# Mutating an antibody Fv against a VbhA domain protein

The target is an antitoxin VbhA domain-containing protein from Alphaproteobacteria.

Target sequence: MPKSVYDRGLLKPADIAKLQRVFDEACRRREASPDSAEAREIALNLLALHNAGMIEEDMLMEAVGFRRLEPKSA

Starting Fv, with heavy and light chains each numbered sequentially: VH: QVQLQQSGPELVRPGASVKISCKASGYDFTEYLMNWVKQRPGQGLEWIGWILTASGNTKYNEKFKGKATLTVDKSSSTAFMQLSSLTSEDSAVYFCATQSLEGIDYWGQGTTVTVSS VL: DIVMTQAAFSNPVTLGTSASISCRSSKSLLSSSGDSLLYWYLQRPGQSPQLLIYRASNRASGVPDRFSGSGSGTDFALRISRVEAEDVGVYYCGQTLQLPLTFGTGTKLELK

Co-folded model of the target and the binder:
Amino acid sequence: MPKSVYDRGLLKPADIAKLQRVFDEACRRREASPDSAEAREIALNLLALHNAGMIEEDMLMEAVGFRRLEPKSA
Amino acid sequence: QVQLQQSGPELVRPGASVKISCKASGYDFTEYLMNWVKQRPGQGLEWIGWILTASGNTKYNEKFKGKATLTVDKSSSTAFMQLSSLTSEDSAVYFCATQSLEGIDYWGQGTTVTVSS
Amino acid sequence: DIVMTQAAFSNPVTLGTSASISCRSSKSLLSSSGDSLLYWYLQRPGQSPQLLIYRASNRASGVPDRFSGSGSGTDFALRISRVEAEDVGVYYCGQTLQLPLTFGTGTKLELK
Repeated sequence: MPKSVYDRGLLKPADIAKLQRVFDEACRRREASPDSAEAREIALNLLALHNAGMIEEDMLMEAVGFRRLEPKSA
Repeated sequence: QVQLQQSGPELVRPGASVKISCKASGYDFTEYLMNWVKQRPGQGLEWIGWILTASGNTKYNEKFKGKATLTVDKSSSTAFMQLSSLTSEDSAVYFCATQSLEGIDYWGQGTTVTVSS
Repeated sequence: DIVMTQAAFSNPVTLGTSASISCRSSKSLLSSSGDSLLYWYLQRPGQSPQLLIYRASNRASGVPDRFSGSGSGTDFALRISRVEAEDVGVYYCGQTLQLPLTFGTGTKLELK
């Protein structure tokens, strides 16, 4: 997770741990480096979802955890 | 401070489309999703959908799929909702709204859409 | 869809007395973290809705301590001690446990 998410000051440790688990798994599925622009977008989306009260780990994962699929050959 | 400023009232004919804007200021637009909510007199509040402002990803209430389209322009910190194929059932006040971690919420002032025959 | 049920009107109240508004959900709103994902809003006449209570019992920033939320699972209440004139309006409960997000139909608080 980008440091700026932690620096919001009001996330409980359990919330941070959950967001971190979803972030790490989403980055793995999308093959995104943790310091990439795509990873930053995942972190922002997770914060936005959590702020809006959508805090279930499965729900968060469904919203940001795309699986990379190989394109079919034309 | 934090403000969500919505576009002004719309008087439109059945079958037309409208696009409502919601300009955010005073906070980092990409860190909060934007909800859209419909309110008809006597009907209370209905959630239309949300848009993740960083990515543009959306979720819609099934009731509003095909009716509402949510978009954002990150460079202007503005969210948009387009309503299509308008009928009298679409006459309502529409709100944009967002919420922070501290349970602070922000709502636009509302945009009244009146569909007249 | 989770149905949120509220009575349309509260009993009229006298300034300075307490009021209680009920909300019932068709499904438990208890999350895996132990929070009940129930929210209370007030819409004063001519204004946009304002969050009062998040996650059943937590006051939103700037909300006076005379507002308190209670309950868990499916049955929730908002209590307003020492009702003031500015508390007049329609109170909505809402849930964020699952999509679509849903609101109660609103309870109008009236004086007298």

All structures here are models, and the effects on binding are computed estimates that no experiment has tested.

## Mutant 1

Heavy Ser55 touches target Glu41 and hydrogen-bonds to Asn45, while light Ser31 grazes target Ile55 and Glu56. What follows from mutating heavy Ser55 to Asp and light Ser31 to Val?

Prediction: Predicted binding is weaker than for the starting design, which remains the parent. Light Val31 contacts target Glu56. Heavy Asp55 keeps the hydrogen bond but puts a negative charge beside target Glu41, a likely source of repulsion.

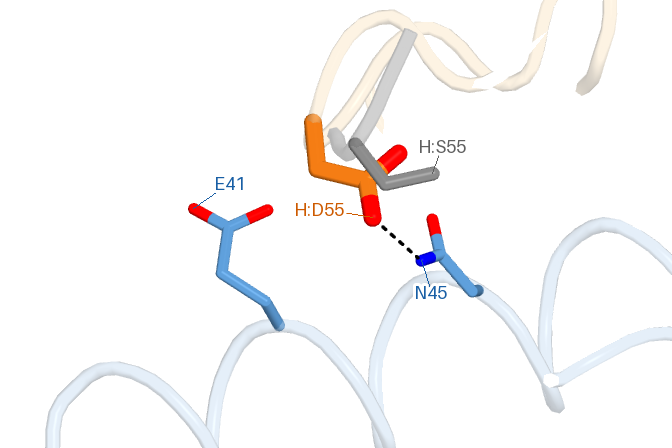
Heavy Ser55 to Asp, with the old side chain gray, the new one orange, and target Glu41 and Asn45 blue. Dashes in these pictures mark polar contacts in a single prediction; the text follows the consensus of the predictions, so the two can differ.

## Mutant 2

Heavy Tyr32 rests on target Asn51. What happens with heavy Tyr32 to Glu plus heavy Ser55 to Thr, beside target Glu41 and Asn45?

Prediction: The pair is predicted to be strongly deleterious. No reliable binding mode emerges, so contacts cannot show which mutation is responsible.

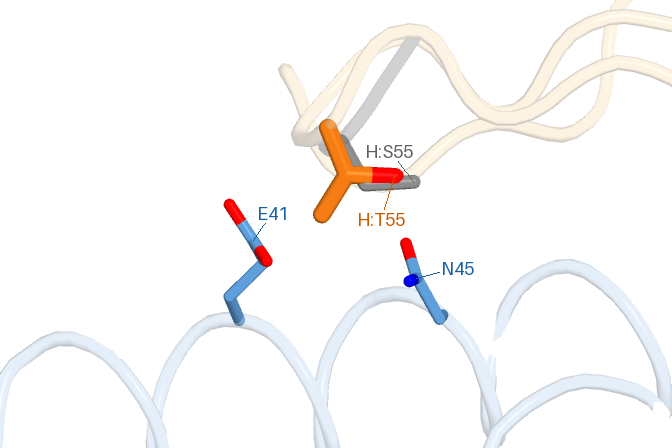
Heavy Ser55 to Thr, overlaid on the parent's pose near target Glu41 and Asn45.

## Mutant 3

Heavy Ser100 brushes target Asn51. How does heavy Ser100 to Leu fare alongside heavy Tyr32 to Leu and Ser55 to His?

Prediction: This combination is computed to be highly unfavorable. The Fv cannot be placed with confidence, leaving the cause unresolved.

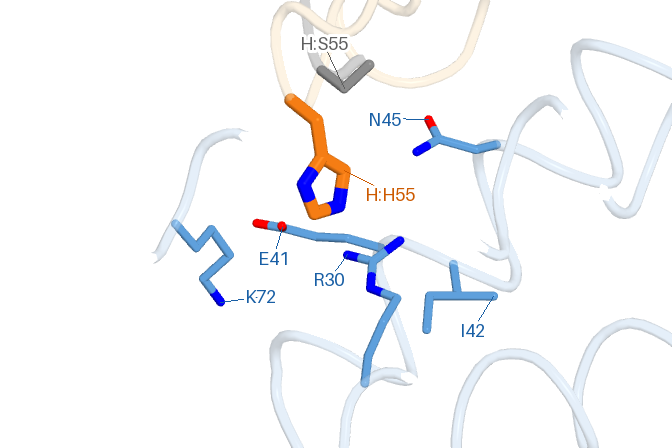
Heavy Ser55 to His, with target Arg30, Glu41 and Asn45.

## Mutant 4

Heavy Glu31 forms a salt bridge with target Arg8 and touches Leu44, and light Leu37 meets target Ile55. What do heavy Glu31 to Asn, heavy Tyr32 to Phe and light Leu37 to Phe do?

Prediction: Predicted binding is much weaker, with no dependable pose. Mutants 2 to 4 all replace heavy Tyr32, which may matter, but none changes it alone.

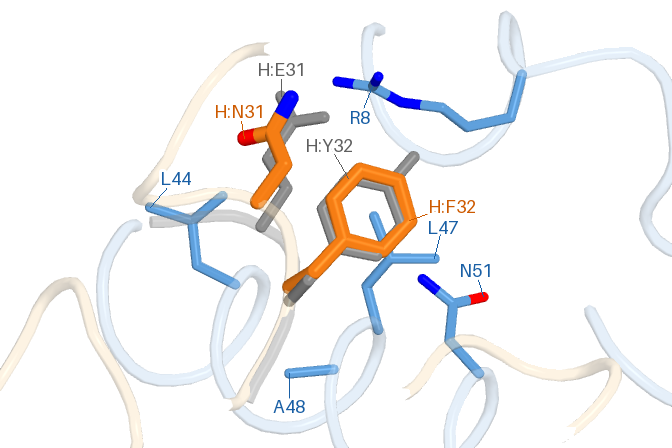
Heavy Glu31 to Asn and Tyr32 to Phe, overlaid on the parent's pose near target Arg8, Leu44 and Asn51.

## Mutant 5

Heavy Leu52 lies against target Asn45 and Leu49, light Ser32 hydrogen-bonds to target Glu56, and light Asp35 skims target Ile55. What comes of heavy Leu52 to Ala with light Ser32 to Ile and Asp35 to Gly?

Prediction: These mutations are predicted to destabilize the complex severely. Lost packing and a lost hydroxyl are plausible causes, but the pose is too uncertain to tell.

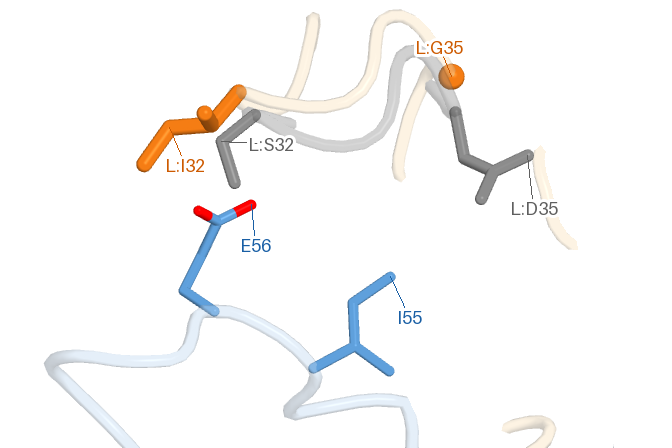
Light Ser32 to Ile and Asp35 to Gly, overlaid on the parent's pose near target Ile55 and Glu56.

## Mutant 6

Light Leu37 and Leu101 contact target Ile55 and Met54, respectively. What is the effect of light Leu37 to Val and Leu101 to Pro?

Prediction: The pair is predicted to be neutral, and the parent stays. Light Val37 still reaches target Ile55. Light Pro101 only grazes target Met54, but light Thr96 now packs there, perhaps compensating.

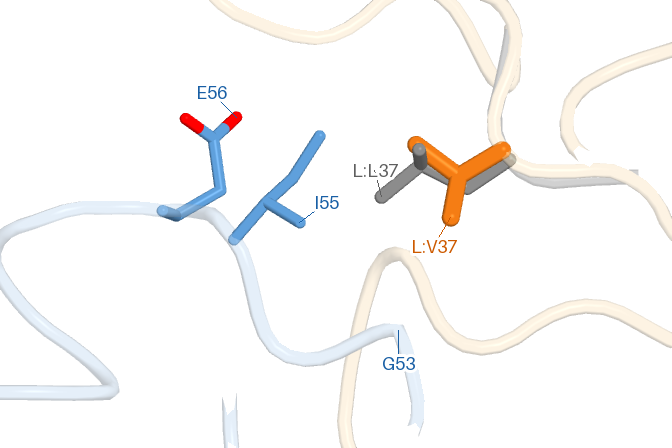
Light Leu37 to Val, with target Gly53, Ile55 and Glu56.

## Mutant 7

Heavy Asn57 scarcely reaches target Ala63, and light Ser31 grazes target Ile55 and Glu56. How do heavy Asn57 to Gln and light Ser31 to Lys compare with the parent?

Prediction: They are computed to be unfavorable. Heavy Gln57 hydrogen-bonds to the backbone of target Ala63, and light Lys31 meets target Ile55. However, the Fv shifts: heavy Leu33 leaves target Ala48 and Leu49, and light Ser32 loses its backbone hydrogen bond to target Glu56. These losses may outweigh the gains.

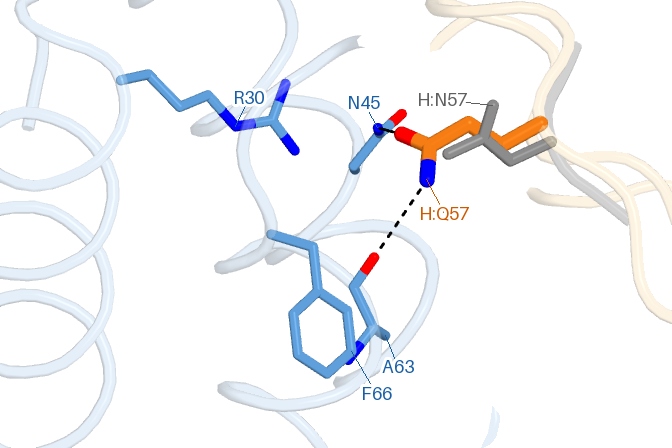
Heavy Asn57 to Gln, with target Asn45, Ala63 and Phe66.

## Mutant 8

Light Ser33 brushes target Ile55, and light Leu101 sits against target Met54. What results from light Ser33 to Asn and Leu101 to Tyr?

Prediction: Predicted binding is stronger, and this mutant becomes the parent. Light Asn33 packs against target Ile55, while light Tyr101 has no lasting target contact. In a shifted pose, heavy Lys74 forms a salt bridge with target Glu41, and heavy Gln99 hydrogen-bonds to the backbone of target Ala52. Mutant 7 gains both bonds too, so they alone cannot explain the improvement.

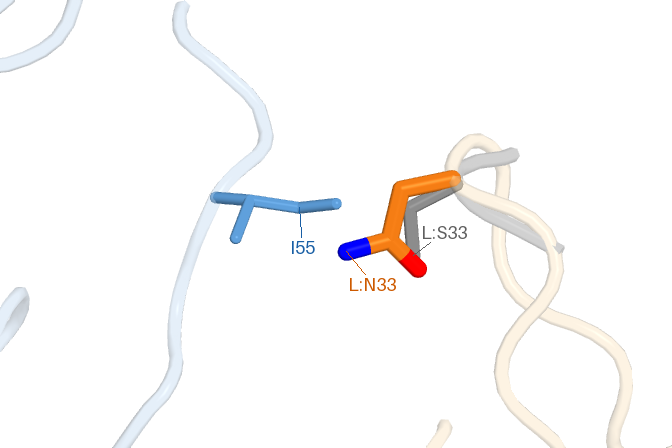
Light Ser33 to Asn beside target Ile55, with the old binder overlaid on the new pose.

## Mutant 9

Heavy Ala54 touches target Leu44. Heavy Leu101 lies against target Asn51, and their backbones share a hydrogen bond. What about heavy Ala54 to Leu and Leu101 to Ser?

Prediction: The pair is predicted to be strongly deleterious. Heavy Leu54 still meets target Leu44, but heavy Ser101 only skims target Asn51, Ala52 and Gly53. The pose moves, and salt bridges to target Glu41 and Glu62 disappear. Heavy Leu101 probably helps anchor its loop.

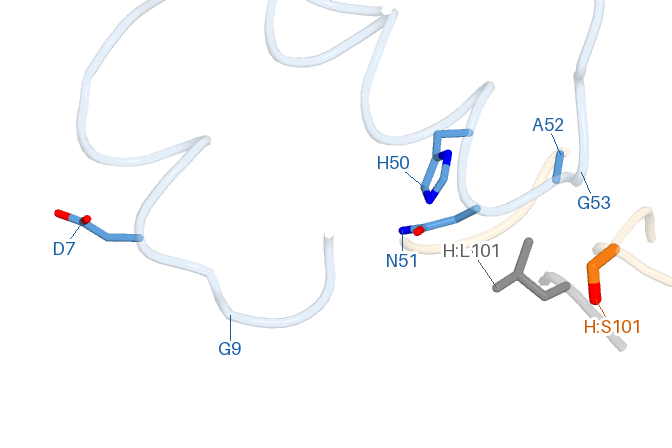
Heavy Leu101 to Ser, with target Asn51, Ala52 and Gly53.

## Mutant 10

Heavy Leu52 contacts target Asn45 and Leu49, heavy Ser55 hydrogen-bonds to target Asn45, and light Leu99 has no consistent contact in this parent. How do heavy Leu52 to Ile, heavy Ser55 to Thr and light Leu99 to Phe fare?

Prediction: Together they are predicted to stabilize the complex, and all are carried forward. Heavy Ile52 and Thr55 preserve the old contacts, with Thr55 adding packing against target Glu41 and Asn45. Light Phe99 covers target Met54, Met59 and Glu62, and a shift returns heavy Leu33 to target Ala48 and Leu49. Fuller packing likely helps, though no single mutation can be credited.

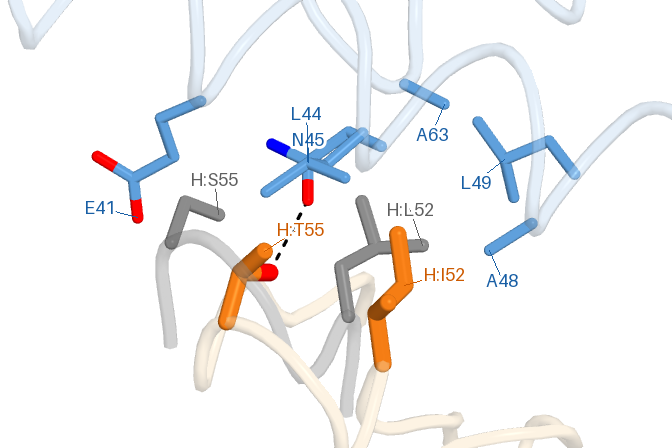
Heavy Ser55 to Thr and Leu52 to Ile, with target Glu41, Asn45 and Leu49.

## Mutant 11

Heavy Ala54 now lacks a steady partner, while heavy Asn57 touches target Asn45 and hydrogen-bonds to the backbone of target Ala63. What follows from heavy Ala54 to Leu and Asn57 to Ser?

Prediction: The pair is predicted to be beneficial and joins the parent. Heavy Leu54 reaches target Leu44, and heavy Ser57 hydrogen-bonds to target Glu41 and Asn45. Both plausibly improve the fit to this helix. Since heavy Leu54 is tolerated here, heavy Ser101 is the likelier problem in Mutant 9.

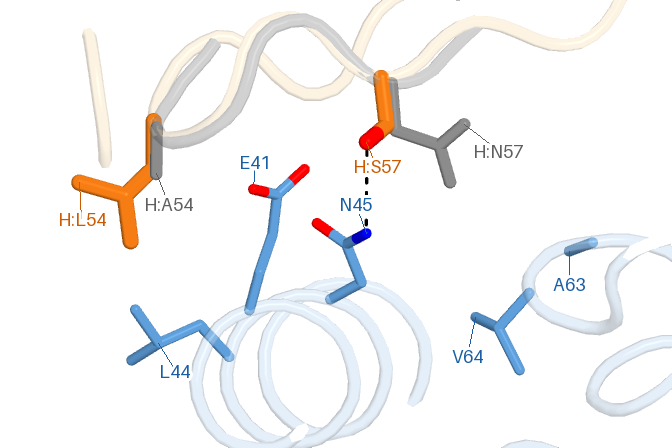
Heavy Asn57 to Ser and Ala54 to Leu, with target Glu41, Leu44 and Asn45.

## Mutant 12

Heavy Lys59 forms a salt bridge with target Glu62, light Asn33 touches target Ile55, and light Phe99 covers target Met54, Met59, Glu62 and Ala63. What happens with heavy Lys59 to Thr plus light Asn33 to Val and Phe99 to Arg?

Prediction: Predicted binding is far weaker. Light Val33 still meets target Ile55, but heavy Thr59 loses contact. Light Arg99 takes over the salt bridge while giving up target Met54 and Ala63, and heavy Ser57 loses its hydrogen bonds. A relocated charge pair apparently cannot offset these losses.

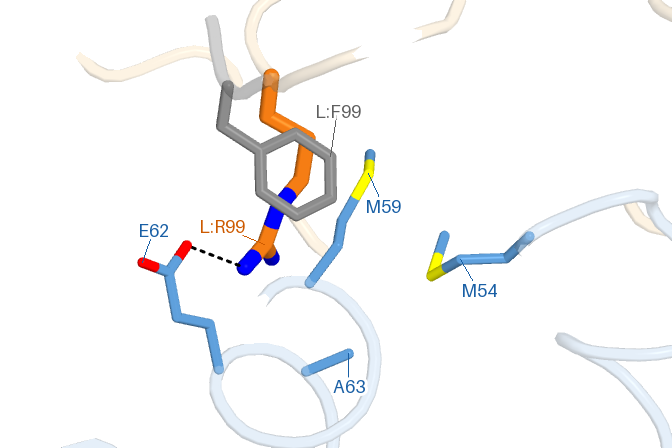
Light Phe99 to Arg, with target Met54, Met59, Glu62 and Ala63.

## Mutant 13

Heavy Leu54 rests on target Leu44, and light Ser32 hydrogen-bonds to target Glu56 through backbone and side chain. What do heavy Leu54 to Phe and light Ser32 to Leu do?

Prediction: The result is computed to be highly unfavorable. Heavy Phe54 contacts target Tyr6 and Leu44. Light Leu32 touches target Glu56 and keeps the backbone bond but loses the side-chain one, and light Leu37 leaves target Ile55. The missing hydroxyl, shared with Mutant 5, is a plausible cause, although the bulkier ring may contribute.

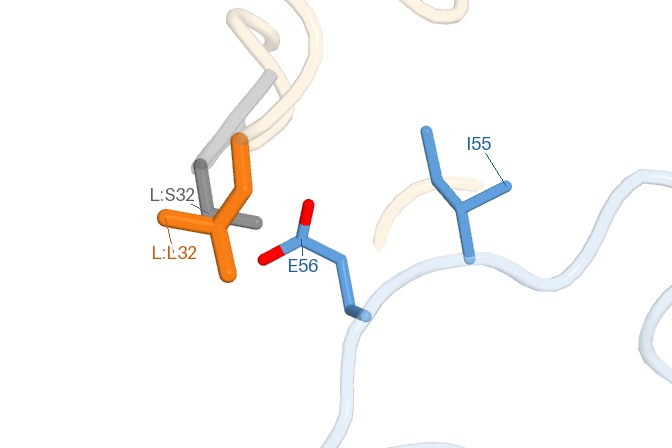
Light Ser32 to Leu, with target Ile55 and Glu56.

## Mutant 14

Light Ser31 now lies against target Ile55, while light Ser36 has no regular contact. What comes of light Ser31 to Ala and Ser36 to Asn?

Prediction: Predicted binding is essentially unchanged, so the parent stays. Light Ala31 keeps the contact, suggesting this hydroxyl is dispensable, and light Asn36 does not engage the target.

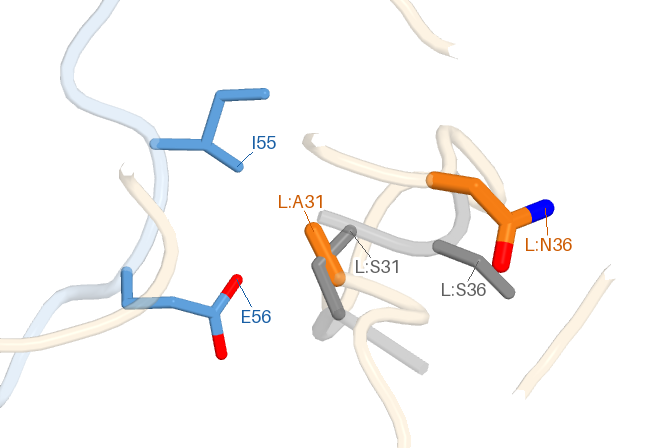
Light Ser31 to Ala and Ser36 to Asn, with target Ile55 and Glu56.

## Mutant 15

Neither heavy Glu31 nor heavy Asp105 consistently touches the target in this parent. What is the effect of heavy Glu31 to Asp and Asp105 to Glu?

Prediction: The mutations are predicted to be neutral and are not kept. Both preserve charge and gain no stable contact, which probably explains the result.

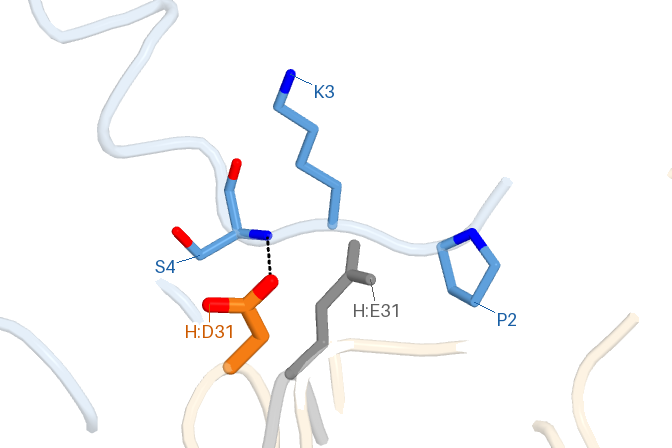
Heavy Glu31 to Asp, with target Pro2, Lys3 and Ser4.

## What the predictions favor

Mutant 11, which includes the mutations of Mutants 8 and 10, is the best design overall. Its interface is confidently modeled, and its predicted binding is far stronger than the starting design's.

Final sequence: VH: QVQLQQSGPELVRPGASVKISCKASGYDFTEYLMNWVKQRPGQGLEWIGWIITLTGSTKYNEKFKGKATLTVDKSSSTAFMQLSSLTSEDSAVYFCATQSLEGIDYWGQGTTVTVSS VL: DIVMTQAAFSNPVTLGTSASISCRSSKSLLSSNGDSLLYWYLQRPGQSPQLLIYRASNRASGVPDRFSGSGSGTDFALRISRVEAEDVGVYYCGQTLQFPYTFGTGTKLELK

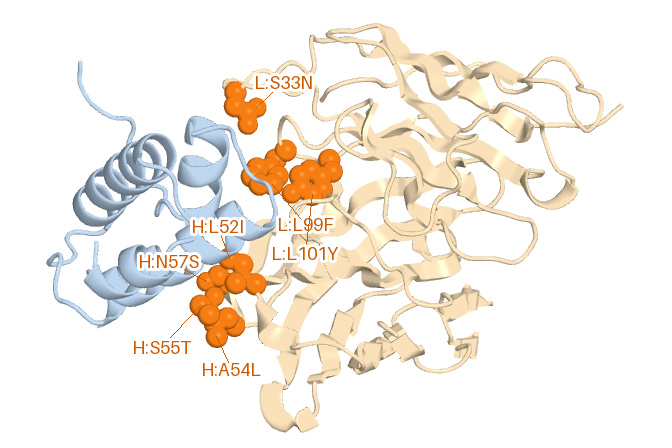
The final complex, with the target pale blue, the binder pale orange and the mutated side chains as orange spheres.

Along the target helix from Glu41 to Ala52, the predictions favor hydrophobic side chains (heavy Leu33, Trp50, Ile52 and Leu54) against target Leu44, Ala48 and Leu49. Small, neutral hydroxyl residues (heavy Thr55 and Ser57) suit target Glu41 and Asn45, while heavy Leu101 and Gln99 hold target Asn51 and Ala52.

Further along, they favor aromatic light Phe99 over target Met54 and Met59, positive heavy Lys59 beside target Glu62, and the light Ser32 hydroxyl at target Glu56, with light Ser31, Asn33 and Leu37 around target Ile55.

They argue against an acid at heavy position 55, a small polar residue at heavy 101, a hydrophobic one at light 32, arginine at light 99, and possibly replacing heavy Tyr32. Each preference is an inference, because every mutant combines mutations.